Substitutions in a minibinder against small nuclear ribonucleoprotein Sm D2

Target, small nuclear ribonucleoprotein Sm D2: MSLLNKPKTEMTPEELQKREEEEFNTGPLSVLTQSVKNNTQVLINCRNNKKLLGRVKAFDRHCNMVLENVKEMWTEVPKSGKGKKKSKPVNKDRYISKMFLRGDSVIVVLRNPLLAGK

Starting minibinder: SPLTKEEKKDLKEFVEILKEMKKNGFEGLDIKNAAKLFVKFPMIFWKQGRLEQIFAIFDANAPHLYSKMSKKAAQELIDFIEELIAQ

All structures and outcomes were computed rather than measured, with each effect read from a comparison of predicted interfaces.

1. Against the starting design, L65E was predicted to give a poorer binder. L65, in a binder loop, had rested against the target's V31 and V109, and with glutamate there the binder could not be placed reliably. Two valines offer a carboxylate nothing to replace the water it sheds, which probably made the charge costly. The starting design remained the best design so far.

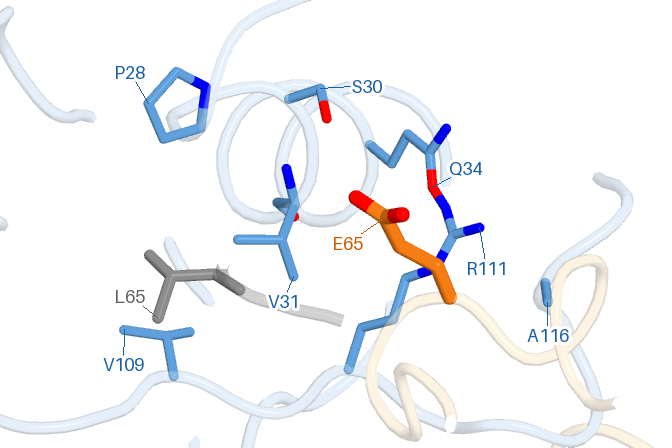
L65E overlaid on the earlier pose near target V31 and V109, with the old side chain gray, the new one orange and target residues blue. The close-ups each come from a single predicted structure, whose polar contacts are dashed; the text goes by what most predictions agree on, which may be fewer bonds.

2. With L51S and H64V included, the binder was expected to underperform the best design so far. Its L51, in helix 3, had nestled among the target's L43, K51 and M73, whereas its loop residue H64 had no consistent partner. The variant's binding position was uncertain. Trading a well-packed leucine for a small polar serine is the likelier cause, although neither substitution was tried alone.

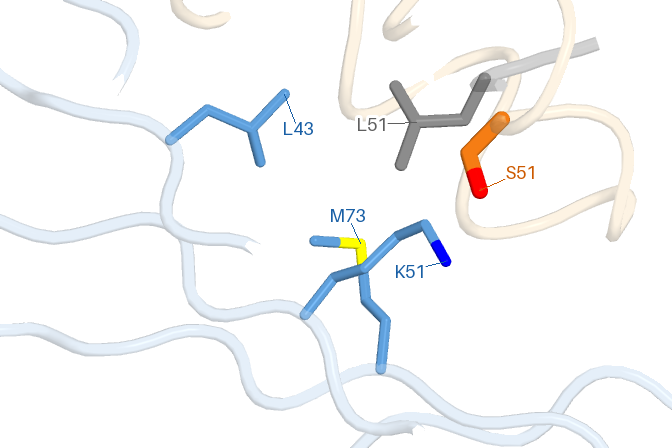
L51S overlaid on the earlier pose, with target L43, K51 and M73.

3. With L29V and E52D, the modelled complex seemed about as tightly bound as before. The binder's loop residue L29 had only grazed target L114, and valine lost that touch. In helix 3, E52 had lain against target K51, and the shorter aspartate formed a salt bridge with the same lysine. The new charge pair came with no net gain, and neither substitution was kept.

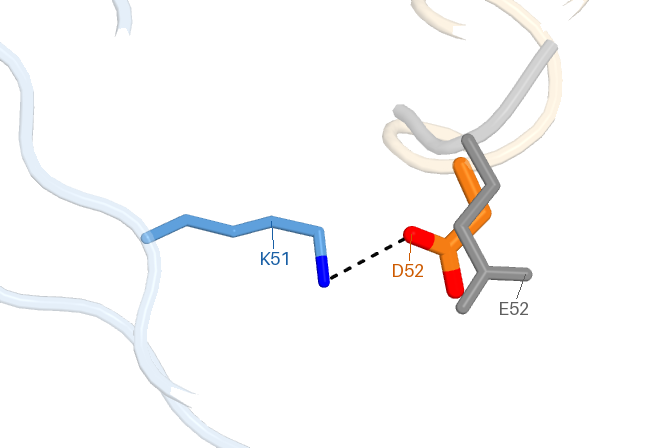
E52D beside target K51.

4. When the binder took on M43W, its predicted engagement with the target was impaired. M43, in helix 2, had fitted against the target's K71, M73 and D93, all on strands. No dependable arrangement emerged for the variant. Methionine is slender and flexible, so a broad, rigid indole may have been too bulky for the same space. The methionine stayed.

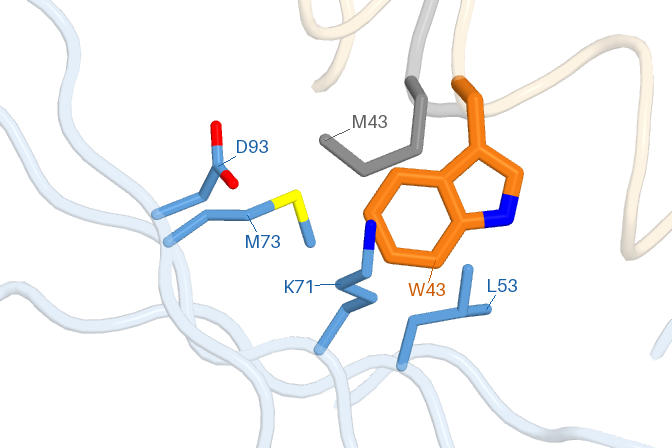
M43W overlaid on the earlier pose, with target L53, K71, M73 and D93.

5. Judged against the best design so far, P42I conferred greatly improved predicted binding. The proline in binder helix 2 had met only the target's L53, while isoleucine also reached its L43 and M73. A larger nonpolar side chain plausibly filled this hydrophobic patch better, and removing proline may also have steadied the helix. Elsewhere, the backbone of binder L29 gained a hydrogen bond to that of target L114, the backbone of binder A34 gained one to target N112, and binder I31 reached target T40, while binder F26 left L114. P42I was carried forward.

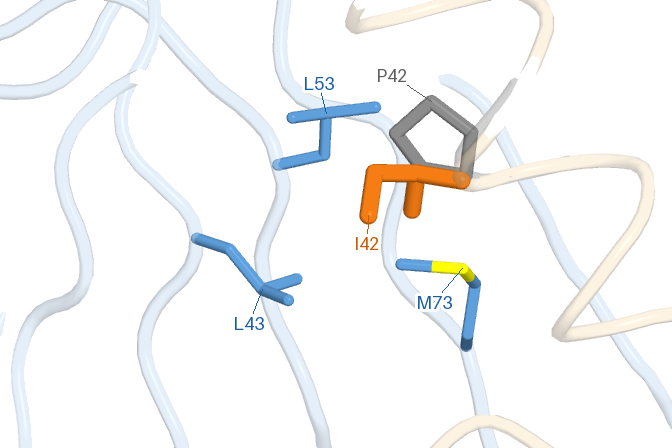
P42I with target L43, L53 and M73.

6. Against the design carrying P42I, A34D was predicted to give a far poorer binder. A34, in helix 2, had sat against the target's L114 and L115. Aspartate kept the L114 contact and the backbone hydrogen bond to target N112, but lost L115. The binder also lost its L29 backbone bond, along with the contacts of I31 with target T40 and F55 with target L110. A larger, charged group probably fitted badly beside the two leucines, and the substitution was dropped.

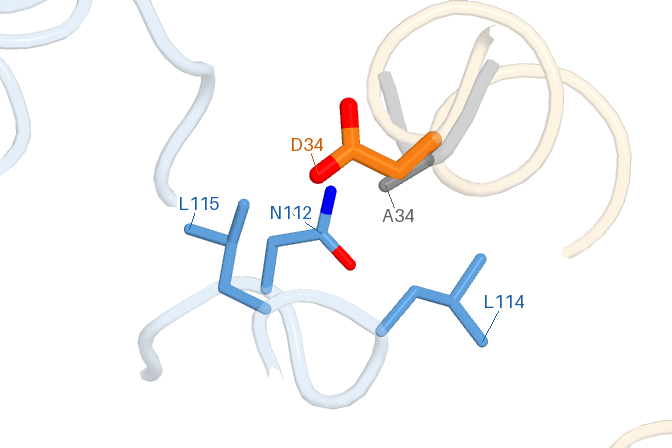
A34D with target N112, L114 and L115.

7. As long as F55S was included, the binder was expected to fall short of the best design so far. From helix 3, the ring of F55 had spanned the target's L43, N45, K51, V108 and L110. Serine offered only a hydrogen bond to N45, while binder I31 and M43 parted from target T40 and M73, respectively. A small polar contact apparently could not replace broad coverage of the target's strands, so F55 stayed.

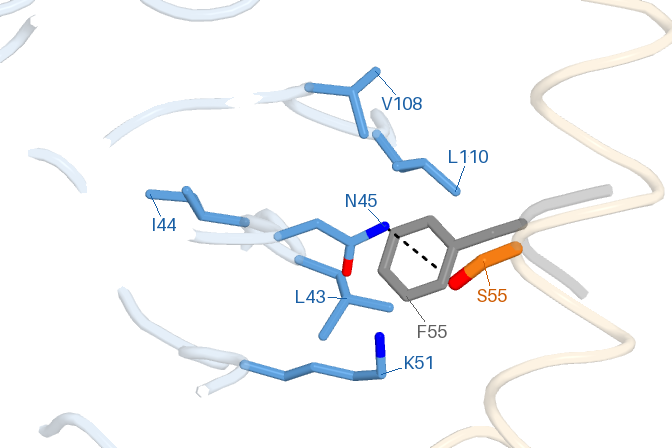
F55S with target L43, N45, K51, V108 and L110.

8. With G28I, the predicted complex seemed neither tighter nor looser. The glycine, in a binder loop, had skimmed the target's L114 and A116, and isoleucine settled against its L115. In binder helix 1, F14 gained contact with target P113, and I17 and L18 with target L114. However, the binder lost the L29 backbone bond and the contact of I31 with target T40. Gains and losses may have cancelled, and G28I was not kept.

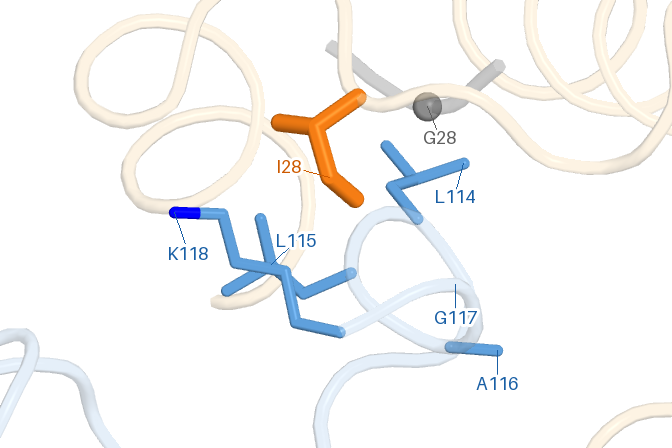
G28I with target L114, L115 and A116.

9. When the binder took on F38M and W46Y, its computed engagement was severely impaired. Both positions lie in helix 2. F38 had touched the target's Q41, L43, L53, N112 and P113, while W46 had covered its M73, W74 and N91 and made a backbone hydrogen bond to N91. The variant could not be positioned with confidence. Removing one ring and shrinking the other probably cost much of this packing, but the step could not apportion the damage. Both substitutions were discarded.

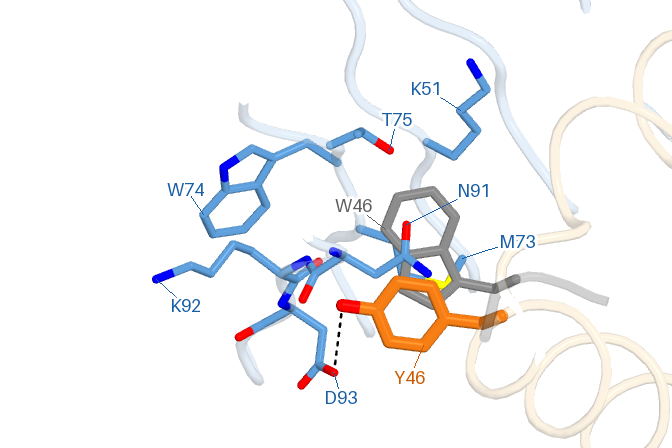
W46Y with target M73, W74 and N91.

10. Judged against the best design so far, F38T conferred sharply diminished predicted binding. The phenylalanine had linked the target's strand residues L43 and L53 with N112 and P113 near its C-terminus, and without it the model gave no trustworthy complex. Threonine is short, polar and less comfortable in a helix, so it probably could not span those surfaces. This step showed that a change at F38 alone could cause a large loss, and F38 was retained.

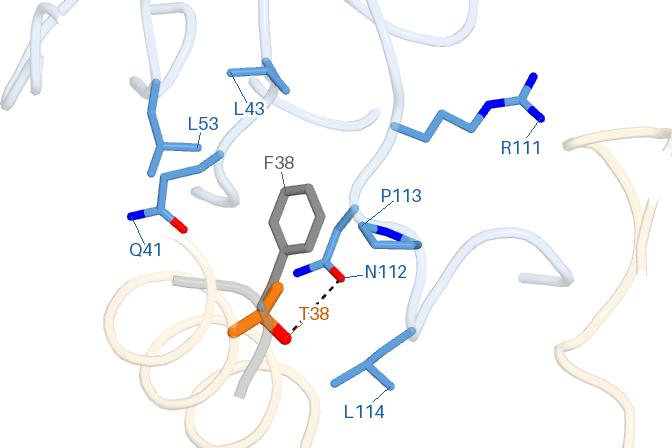
F38T with target Q41, L43, L53, N112 and P113.

11. Against the best design so far, D30L with F55P was predicted to leave a much poorer binder. The binder's loop residue D30 had made no lasting target contact, whereas F55 had covered the strand surface around target L43, V108 and L110. Where the variant would sit was unclear. Proline removes both the aromatic ring and a backbone hydrogen bond donor from helix 3, making it the likelier culprit, though D30L may have contributed. Neither was kept.

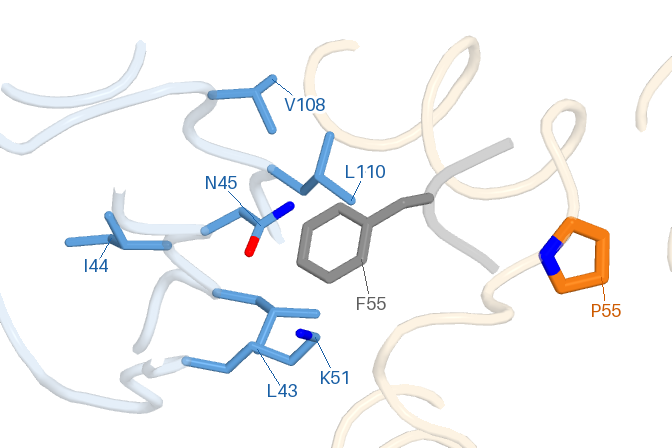
F55P overlaid on the earlier pose, with target L43, N45, K51, V108 and L110.

12. With I17K and F26G included, the binder was expected to outbind the best design so far. In helix 1, I17 had scarcely reached target L114, whereas lysine lay against it, presumably using the long hydrocarbon part of its side chain. In the following loop, glycine gave up the contact of F26 with target A116. Binder F14 and L18 gained target P113, and L18 also gained L114, while the L29 backbone bond and the contact of I31 with target T40 disappeared. Helix 1 may have seated better, but similar shifts brought no benefit in step 8, so the contacts explain the gain only partly. Both substitutions were carried forward, with neither credited alone.

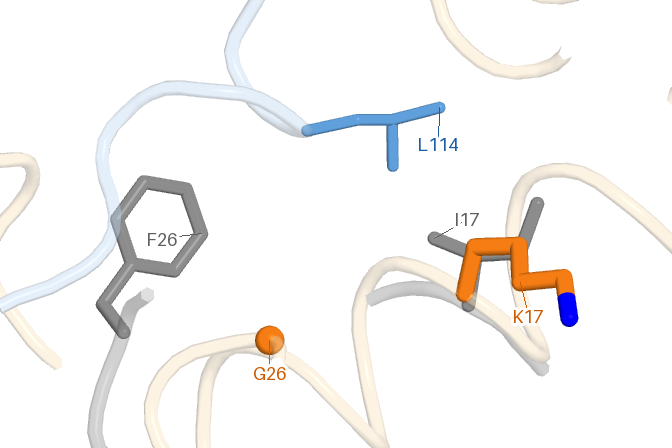
F26G and I17K near target L114, with the old binder overlaid on the new pose.

13. With L18H and M69A added to that design, the modelled complex seemed more loosely bound. In binder helix 1, L18 had pressed on the target's P113 and L114, which histidine only brushed. The binder's loop residue M69 had also met P113, and alanine fell short of it. In addition, binder L29 lost target L114, and binder F38 and V39 lost target Q41. Either substitution could have hurt by thinning the nonpolar cover around P113, and both were dropped.

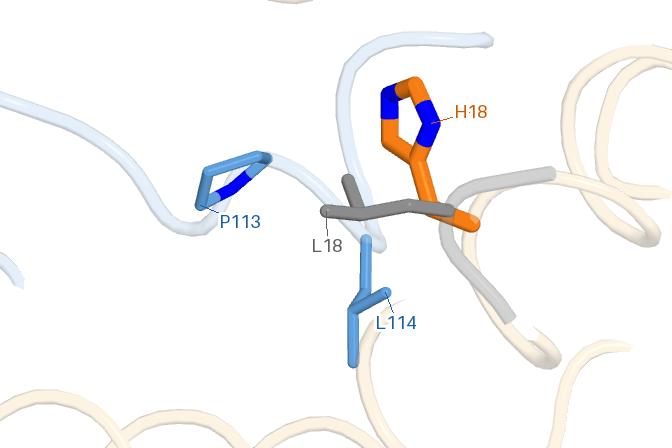
L18H with target P113 and L114.

14. When the binder took on M43D and E52N, its predicted engagement was roughly preserved. M43 had leaned on the target's K71 and M73, and aspartate instead formed a salt bridge with K71. Binder E52 had both packed and paired its charge with target K51, and asparagine made a hydrogen bond there. One salt bridge may have offset the loss of the other. Read beside step 4, this suggests that position 43 tolerated a complementary charge better than extra bulk. The pair was not adopted.

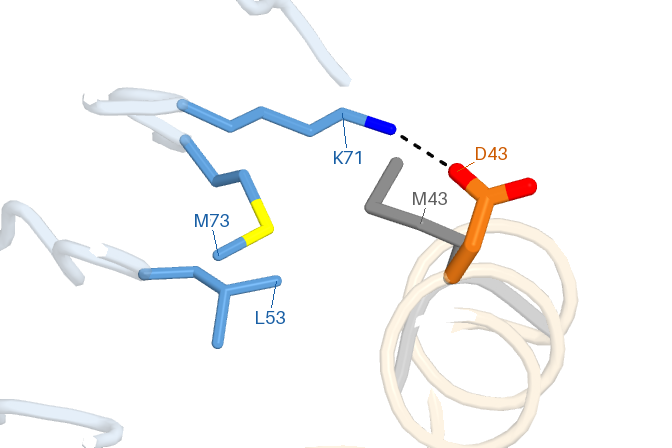
M43D with target L53, K71 and M73.

15. Judged against the best design so far, G25A conferred diminished computed binding. This binder loop glycine had been in faint contact with the target's G117 and K118, and alanine held on to neither. Binder V39 also lost target Q41, and binder L77 lost target P113. So faint a local contact hardly explains the result, but the loop may have needed a backbone shape that glycine adopts more easily. G25 stayed.

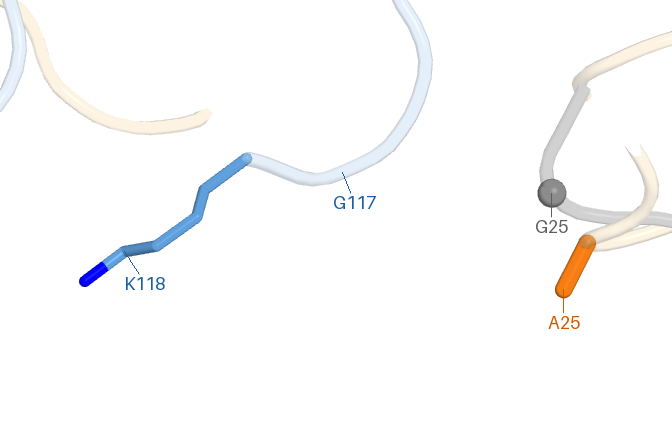
G25A with target G117 and K118.

16. Against the best design so far, L37F with I54M was predicted to make a far poorer binder. In helix 2, L37 had sat firmly against target L114, which the larger phenylalanine only grazed. In helix 3, methionine lost the light touch of I54 on target L110. Binder L29 gained backbone hydrogen bonds to target L114 and A116, and binder I31 reached target L115, but helix 1 lost the contacts of F14 and L18 with target P113 and of K17 with L114. The pair may have displaced that helix at a cost the new bonds could not repay, and it was discarded.

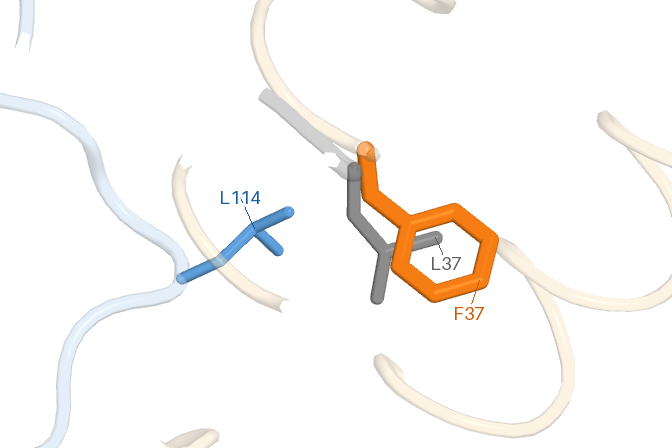
L37F beside target L114.

17. As long as K17R was included, the binder was expected to track the best design so far closely. Arginine lay against target L114 as lysine had, although binder A34 lost its contact with target L115. Both side chains carry a positive charge at the end of a long aliphatic stem, which probably let them serve alike. Lysine was retained.

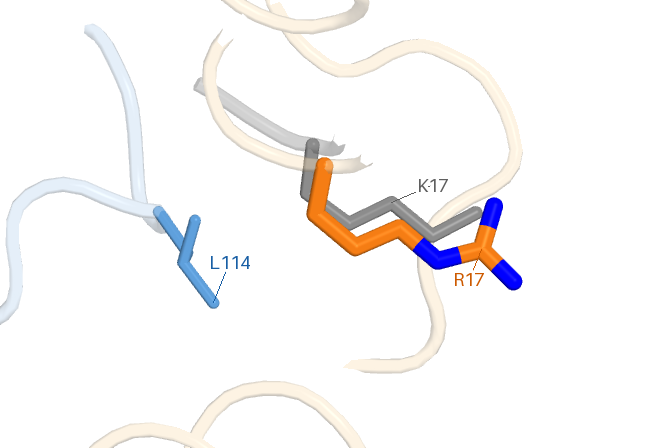
K17R beside target L114.

18. With I42V and W46G, the predicted complex seemed much more loosely bound. In binder helix 2, I42 had engaged the target's L43 and L53, and W46 its M73, W74 and N91. No reliable binding geometry was found for the variant. Valine removes just one carbon, whereas glycine removes the whole tryptophan side chain and tends to destabilize helices. W46G was therefore the more probable cause, though it was not tested alone, and neither substitution was kept.

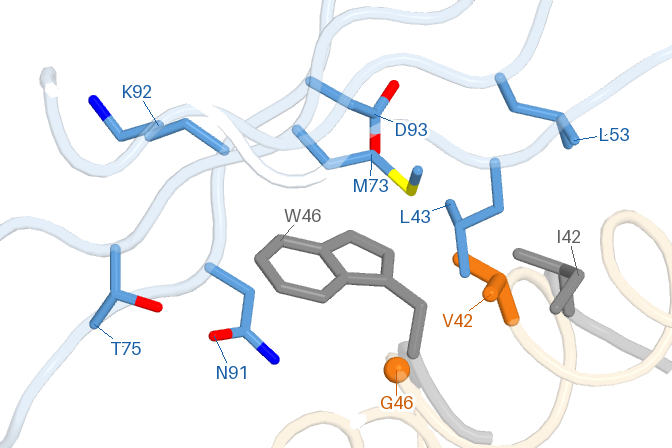
W46G and I42V overlaid on the earlier pose, with target L43, L53, M73 and N91.

19. When the binder took on A34F, its modelled engagement was greatly impaired. Phenylalanine still touched target L114, but lost alanine's contact with target L115 and its backbone hydrogen bond to target N112. Binder F38, L51 and L77 also parted from target Q41, M73 and P113, respectively. Together with step 6, this points to a lack of room at position 34, since a charged and a hydrophobic replacement, both larger than alanine, each fared badly. A34 stayed.

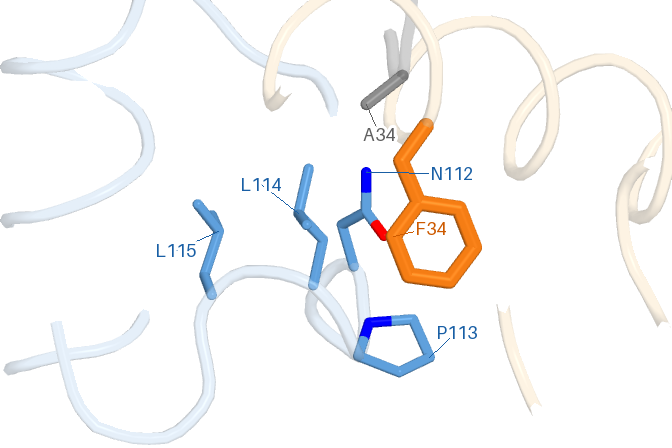
A34F with target N112, P113, L114 and L115.

The best design overall carried I17K, F26G and P42I, and was predicted to bind far better than the starting design.

Final minibinder: SPLTKEEKKDLKEFVEKLKEMKKNGGEGLDIKNAAKLFVKFIMIFWKQGRLEQIFAIFDANAPHLYSKMSKKAAQELIDFIEELIAQ

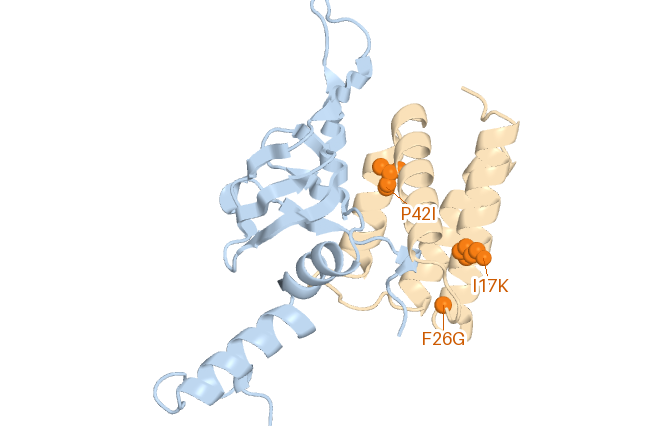
The whole final complex, with the target pale blue, the binder pale orange and the side chains that differ from the start as orange spheres.

The predictions favored a binder that covers two largely nonpolar surfaces of Sm D2. On the strands around target L43, L53, M73 and L110, they favored isoleucine over proline at binder position 42 and a broad aromatic ring at position 55. Paired substitutions also supported keeping the hydrophobic W46 and L51. The binder's aromatic F38 linked this surface to the second, the target's N112 to L115. There, the predictions favored a small alanine at binder position 34 and, on the evidence of paired changes, leucines at 18 and 37 and methionine at 69. They also preferred a long lysine or arginine at 17 together with glycine at 26, and a glycine kept at 25.

Binder positions 43 and 52 were more permissive, accepting acidic or polar partners for the target's K71 and K51 without a predicted gain. The changes to avoid were extra bulk at 34 or 43 and perhaps 37, a negative charge in place of the binder's L65, and small or polar replacements for its central aromatic residues. New hydrogen bonds did not rescue predicted binding where broad hydrophobic packing had been lost.